The starting design is an 83-residue helical minibinder that rests its second and third helices against a protein-tyrosine-phosphatase from Pseudomonadota, mostly on surface loops.

Target sequence: MTKVLFVCMGNICRSPMAEGMFRKAIQDAGLDRDVETDSAGTHAYHIGSAPDPRARQAARQRGADISGLRGRKVADDDFERFDYILVMDGDNYNRLIQRAPAHHHGKIRRLLSFSRKYPNLDVVDPYYGGTQGFEENLDMIEDAVQGLIREITGDTQVKMRSGS

Starting design: MSPAQLRRRARELIRLLRRLAREAARFGVEEAARLVDIFLEYLGVLRREGGIVTDDTVQDLEDLARMIQRAIRRERRRRAAAQ

Modelled complex:
Amino acid sequence: MTKVLFVCMGNICRSPMAEGMFRKAIQDAGLDRDVETDSAGTHAYHIGSAPDPRARQAARQRGADISGLRGRKVADDDFERFDYILVMDGDNYNRLIQRAPAHHHGKIRRLLSFSRKYPNLDVVDPYYGGTQGFEENLDMIEDAVQGLIREITGDTQVKMRSGS
Amino acid sequence: MSPAQLRRRARELIRLLRRLAREAARFGVEEAARLVDIFLEYLGVLRREGGIVTDDTVQDLEDLARMIQRAIRRERRRRAAAQ
């Protein structure tokens, strides 16, 4: 079981969209029994809130239903539980590095490091960019989650054996 | 910090955040408007959690104040450059 956590500041825009798109891609690839997905925020500002309506609409138009997700803050246990802790931007990265024990720092990576099309960009906060900002973020997220699946499938294939 | 010290610091930060929110509104700093909404929502979160203040609470309030201050300073620079 591979465990993946997506992280942004408030856990109501970027990280719920990434969680939803990844969950859809995992389901489409037939990997939903092999991968656990979640998302969280670096700060507690929106604990308990549903994702931003614009994020929900944009994800839904791409086939991902995130309406049931609720914001939470990254817990100390997350650094132990998750194999991948994928941040949206440099501020998210820096905040988690300050909290995480040093031996877990290797788990904390930028989401777009898995992207072939957008490898040196951040998934920027879309709040100020209108509908286009959400769509641009989803284009980047979609590409990155395919790259992430390729990495996970490679690791899974190495560890999986034929037969049961 | 002690629980009493944390509560005093949080009150100081909330007062600062209220002043920053008023300043952002008076000068029409759009970038800060979202951060002010985040501040107001966070006060609701704190109330729902029984008003308990931890080191994390103080840190989250400090980060928010810094973000709003940066937004206000950035807007002031933009206006100065346009004159």

On the binder's second helix, Glu31 and Arg34 lie against the target's Tyr128, while Ile38, Glu41, Tyr42 and Arg48 follow the target loop from Ala44 to Ser49. The third helix presents Asp56, Asp60 and Asp63 to a basic patch formed by the target's Lys73 and Arg95, and sets Leu64 and Met67 against the target's Tyr45.

All structures and effects on binding described here come from computation, not measurement. Each candidate is built from the current lead, the best design so far, and compared with it.

## Serine at 64

What happens when L64S puts a small polar residue on the binder's third helix? The modelled interface deteriorates sharply. Leu64 lies against the target's Tyr45, whereas the serine candidate cannot be placed with confidence. Serine probably offers too little nonpolar surface to cover that ring.

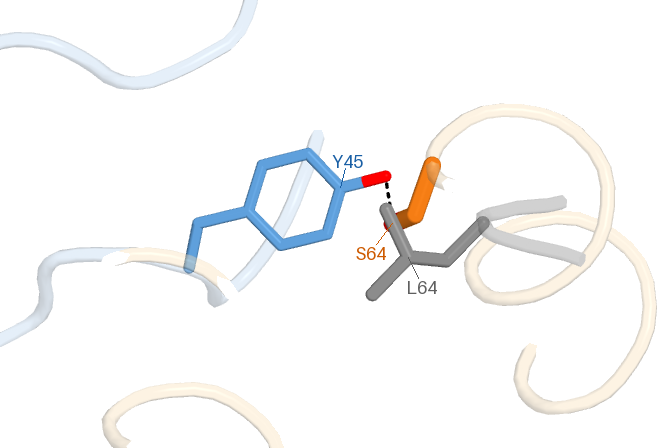
L64S beside the target's Tyr45, with the old side chain in gray, the new one in orange and target residues in blue. The close-ups each come from a single predicted structure, whose polar contacts are dashed; some don't hold up in repeat predictions, and the text doesn't count them.

## Arginine at 49

Does reversing a charge with E49R matter? Predicted binding stays about the same, and the change is not kept. The binder's Glu49 only grazes the target's Ile47, as does arginine, so neither charge seems to have a partner there.

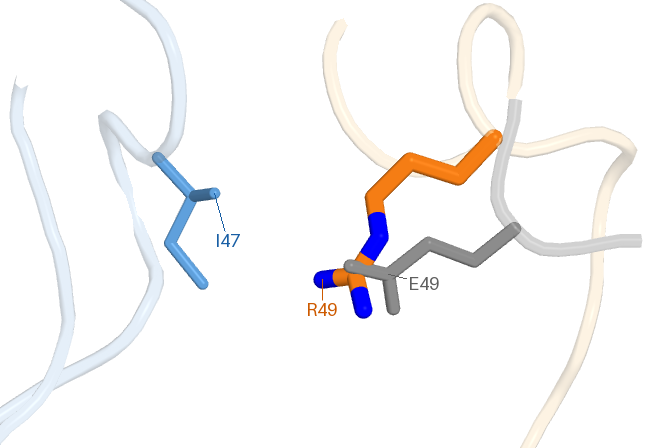
E49R near the target's Ile47.

## Histidine at 63

How does D63H fare on the third helix? It is predicted to weaken binding. The binder's Asp63 rests on the target's His43, hydrogen-bonds to it and forms a salt bridge with the target's Arg95. Histidine is bulkier and lacks the negative charge, which may explain why no reliable pose emerges.

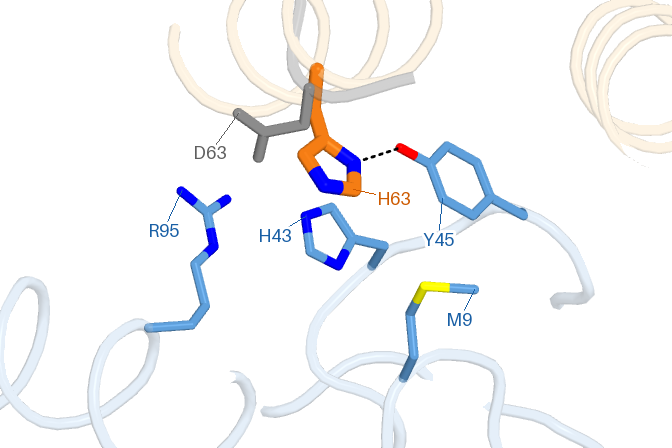
D63H among the target's Met9, His43, Tyr45 and Arg95.

## Asparagine at 63

Can D63N, which nearly preserves aspartate's shape, stand in? The modelled interface deteriorates severely, leaving the binder's placement uncertain. Asparagine can hydrogen-bond but cannot form a salt bridge with the target's Arg95, suggesting that charge is part of what this position needs.

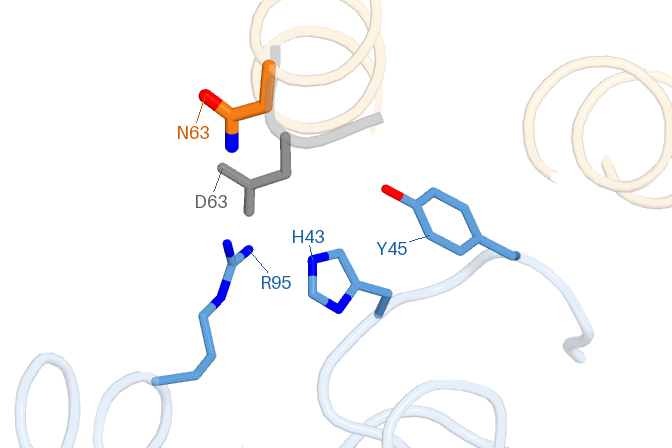
D63N with the target's His43, Tyr45 and Arg95.

## Tyrosine at 67

What does an aromatic ring bring in M67Y? The change is predicted to weaken binding. The binder's Met67 nestles against the target's Met9 and Tyr45, but the tyrosine candidate has no dependable pose. A rigid ring may fit poorly where a flexible chain can adapt.

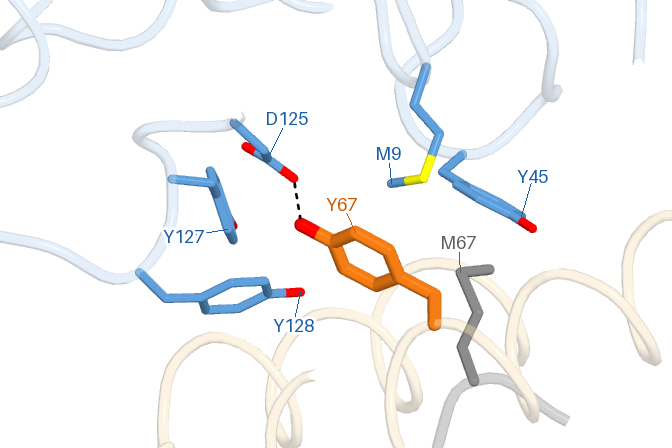
M67Y with the target's Met9, Tyr45, Asp125, Tyr127 and Tyr128.

## Isoleucine at 31, leucine at 63

What if E31I+D63L swaps two acids for hydrophobic residues? The modelled interface deteriorates greatly, and the pose becomes doubtful. In the current lead, Glu31 touches the target's Tyr128 and hydrogen-bonds to it through the binder's backbone. Leucine cannot reproduce Asp63's polar bonds to the target's His43 and Arg95. That loss fits the earlier results at 63, although the two changes cannot be separated here.

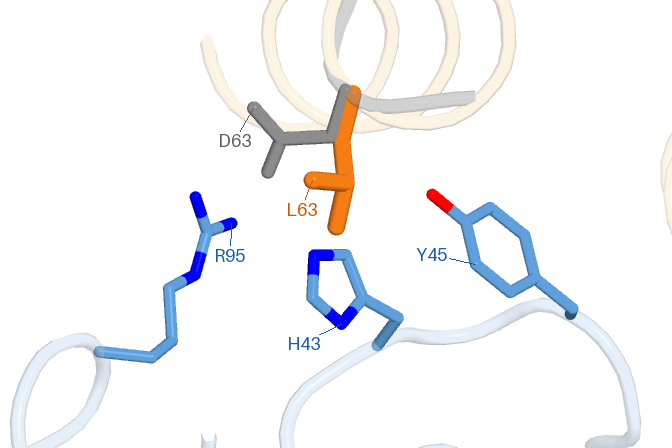
D63L with the target's His43, Tyr45 and Arg95, the candidate laid onto the earlier design's pose.

## Glutamate at 59, phenylalanine at 71

How does the third helix take Q59E+A71F? The modelled interface improves, and this candidate becomes the current lead. Where the binder's Gln59 merely brushed the target's Arg95, Glu59 forms a salt bridge with it. Neither alanine nor phenylalanine at 71 holds a steady contact with the target.

Elsewhere, the binder's Glu30 meets the target's Tyr128, and the backbone of Leu64 hydrogen-bonds to the target's Tyr45. The binder's Asp56 loses its bridge to the target's Lys73, and Asp60 stops packing against that same Tyr45. With two changes and these shifts, neither change can be given the credit.

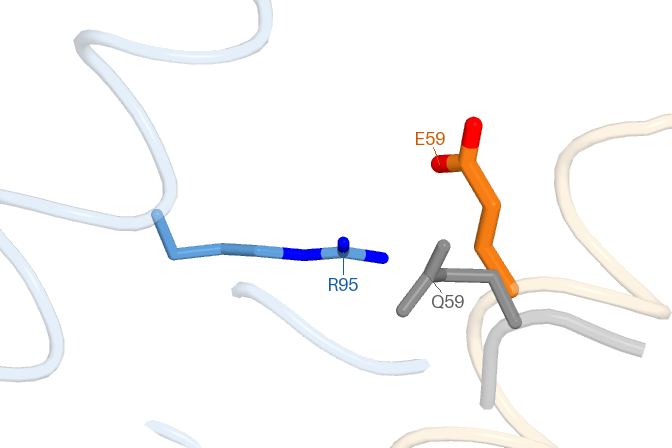
Q59E beside the target's Arg95.

## Isoleucine at 56, phenylalanine at 64

Is there room for D56I+L64F? The pair is predicted to weaken binding greatly, and no trustworthy pose is found. The binder's Asp56 now hardly reaches the target's Lys73, while Leu64 both packs against the target's Tyr45 and bonds to it through the backbone. Phenylalanine may crowd that ring, though isoleucine could share the blame.

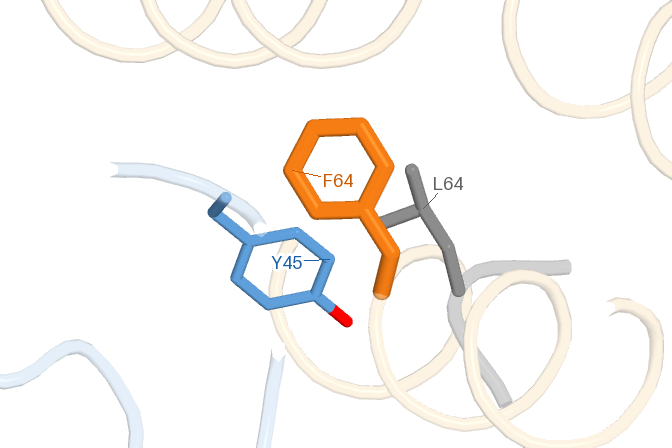
L64F beside the target's Tyr45.

## Glutamine at 49

What follows when E49Q makes this second-helix position neutral? It is predicted to strengthen binding and is carried forward. Glutamine skims the target's Ile47 just as glutamate did, and the binder's Met67 loses contact with the target's Tyr45. These contacts do not explain the gain. Nor does simply removing a negative charge, since arginine did that too.

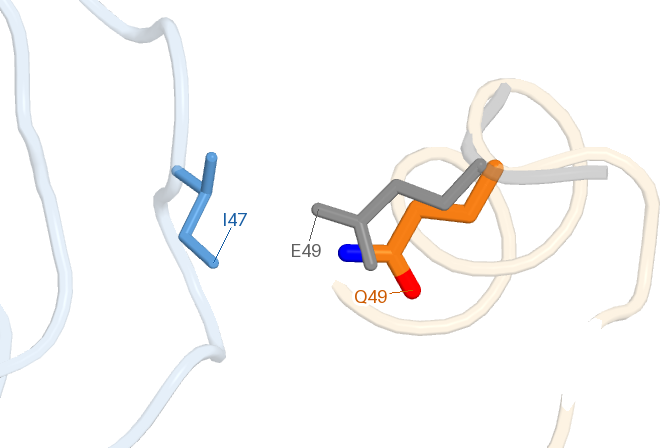
E49Q near the target's Ile47.

## Glutamate at 26

Does R26E, on the binder's first helix, make itself felt? The modelled interface is essentially unchanged, so Arg26 stays. Neither residue has lasting contact with the target. The binder's Met67 regains its contact with the target's Tyr45, to no evident benefit.

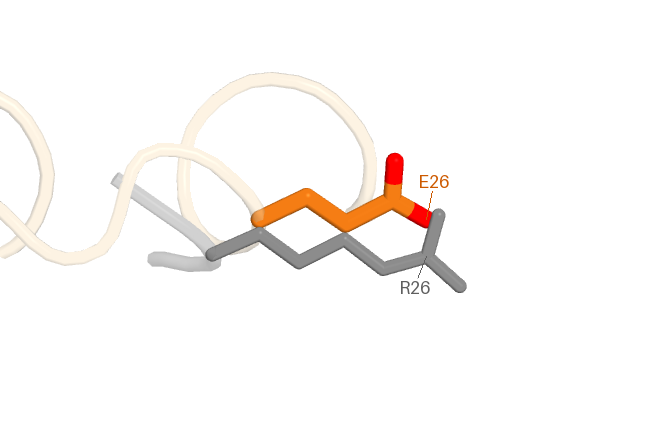
R26E, with no target residue close enough to be drawn.

## Threonine at 29

What comes of V29T, in the loop before the binder's second helix? The modelled interface improves, giving a new current lead. Neither valine nor threonine steadily touches the target, but nearby contacts shift. The binder's Leu35 now packs against the target's Tyr128, and the backbone of Arg34 hydrogen-bonds to the target's Tyr127.

Arg34 also gives up a salt bridge with the target's Asp125 and approaches the target's like-charged Arg54. The benefit is probably indirect, perhaps a better seating of the helix on the two tyrosines.

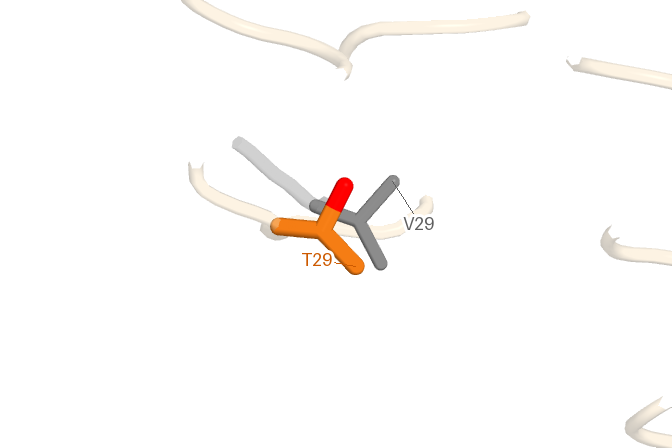
V29T, with no target residue near enough to be shown.

## Isoleucine at 34

With two positive charges now close together, what does R34I do? It is predicted to weaken binding substantially. Isoleucine removes the proximity to the target's Arg54 charge and still packs against the target's Tyr127 and Tyr128. However, both of Arg34's hydrogen bonds with Tyr127 disappear, and the binder's Ile38 loses contact with Tyr128. Those interactions apparently outweigh any repulsion.

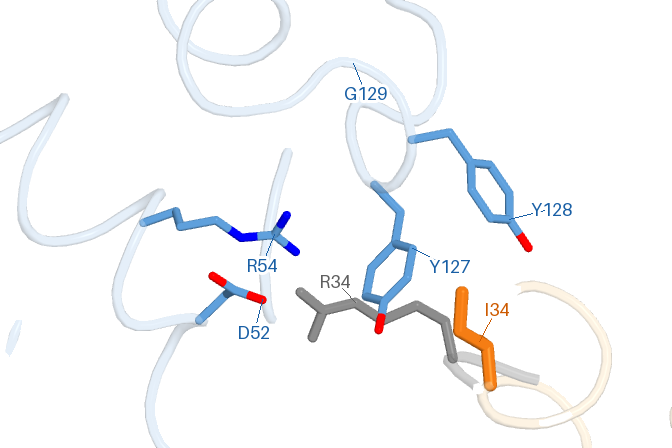
R34I among the target's Asp52, Arg54, Tyr127, Tyr128 and Gly129.

## Alanine at 45, aspartate at 59

What is the effect of shortening two side chains with V45A+E59D? The modelled interface deteriorates markedly. The binder's Val45 packs against the target's Ile47, but alanine falls short, and the binder's Arg48 loses its hydrogen bond to the Ile47 backbone. Asp59, meanwhile, scarcely reaches the target's Arg95. This candidate alone cannot show which loss matters.

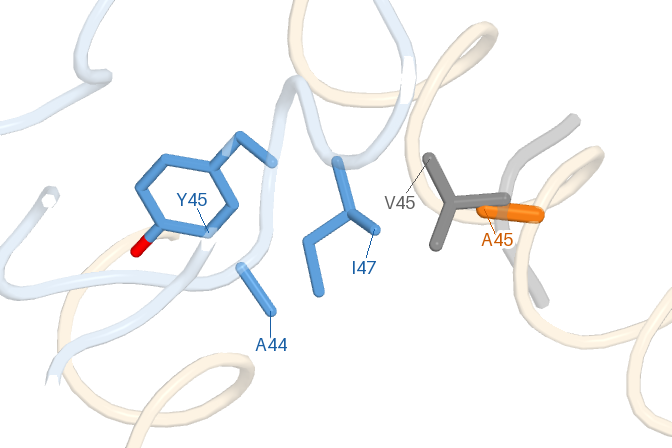
V45A with the target's Ala44, Tyr45 and Ile47.

## Aspartate at 59

And E59D by itself? Predicted binding holds roughly level, and Glu59 is retained. The salt bridge to the target's Arg95 is again lost, so it appears dispensable, perhaps because the binder's Asp60 and Asp63 also engage that arginine. This points to V45A as the likely main cause of the previous decline.

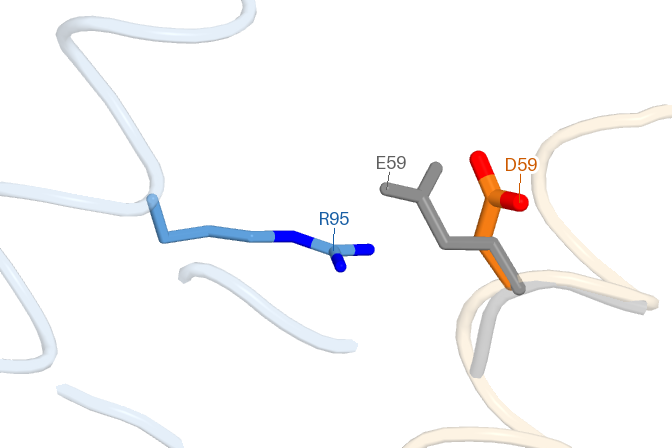
E59D beside the target's Arg95.

## Glutamate at 63

Can D63E, which keeps the charge and adds one carbon, replace aspartate? It is predicted to weaken binding by a wide margin. Glutamate still bridges to the target's Arg95 and rests on the target's His43, but the hydrogen bond to His43 is gone. Taken with the other replacements at 63, this suggests that both the charge and the short reach of aspartate matter.

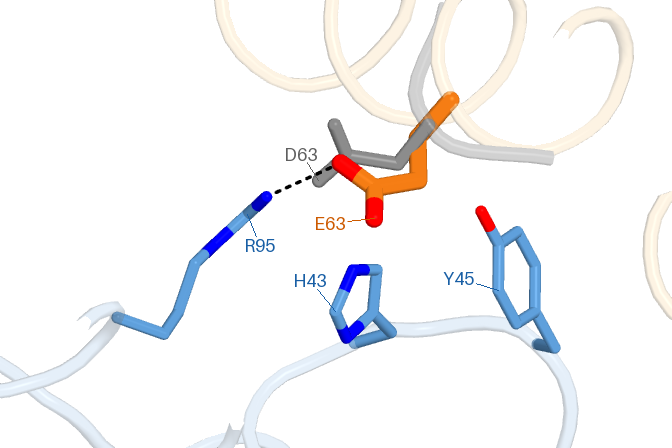
D63E with the target's His43, Tyr45 and Arg95.

## What this target wants

The best design overall carries V29T+E49Q+Q59E+A71F. It is predicted to bind far better than the starting design, and its interface is modelled with confidence.

Final design: MSPAQLRRRARELIRLLRRLAREAARFGTEEAARLVDIFLEYLGVLRRQGGIVTDDTVEDLEDLARMIQRFIRRERRRRAAAQ

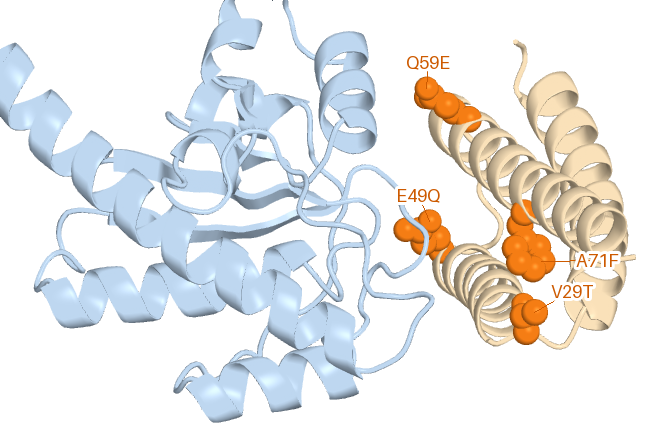
The whole final complex, with the target in pale blue, the binder in pale orange and the side chains that differ from the start as orange spheres.

On the binder's third helix, the predictions favor aspartate at 63, able to engage the target's His43 and Arg95 together. Asp60 supports it by bridging to the target's Lys73 and Arg95, though it is never varied. They also favor medium-sized nonpolar side chains: leucine at 64 against the target's Tyr45, and methionine at 67 against the target's Met9.

On the second helix, they favor arginine at 34, hydrogen-bonded to the target's Tyr127, and probably a side chain at 45 large enough to reach the target's Ile47, as valine does. The binder's Leu35, Ile38 and Tyr42 cover the target's tyrosines, while Glu41 and Arg48 add hydrogen bonds, but none of these is tested. At the margins, threonine at 29 and glutamine at 49 help without new contacts of their own, and either acid serves at 59.

The predictions argue against neutralizing or lengthening the binder's Asp63, shrinking Leu64 to serine, trading Arg34 for a hydrophobic residue, and placing an aromatic ring at 67 or, less certainly, at 64.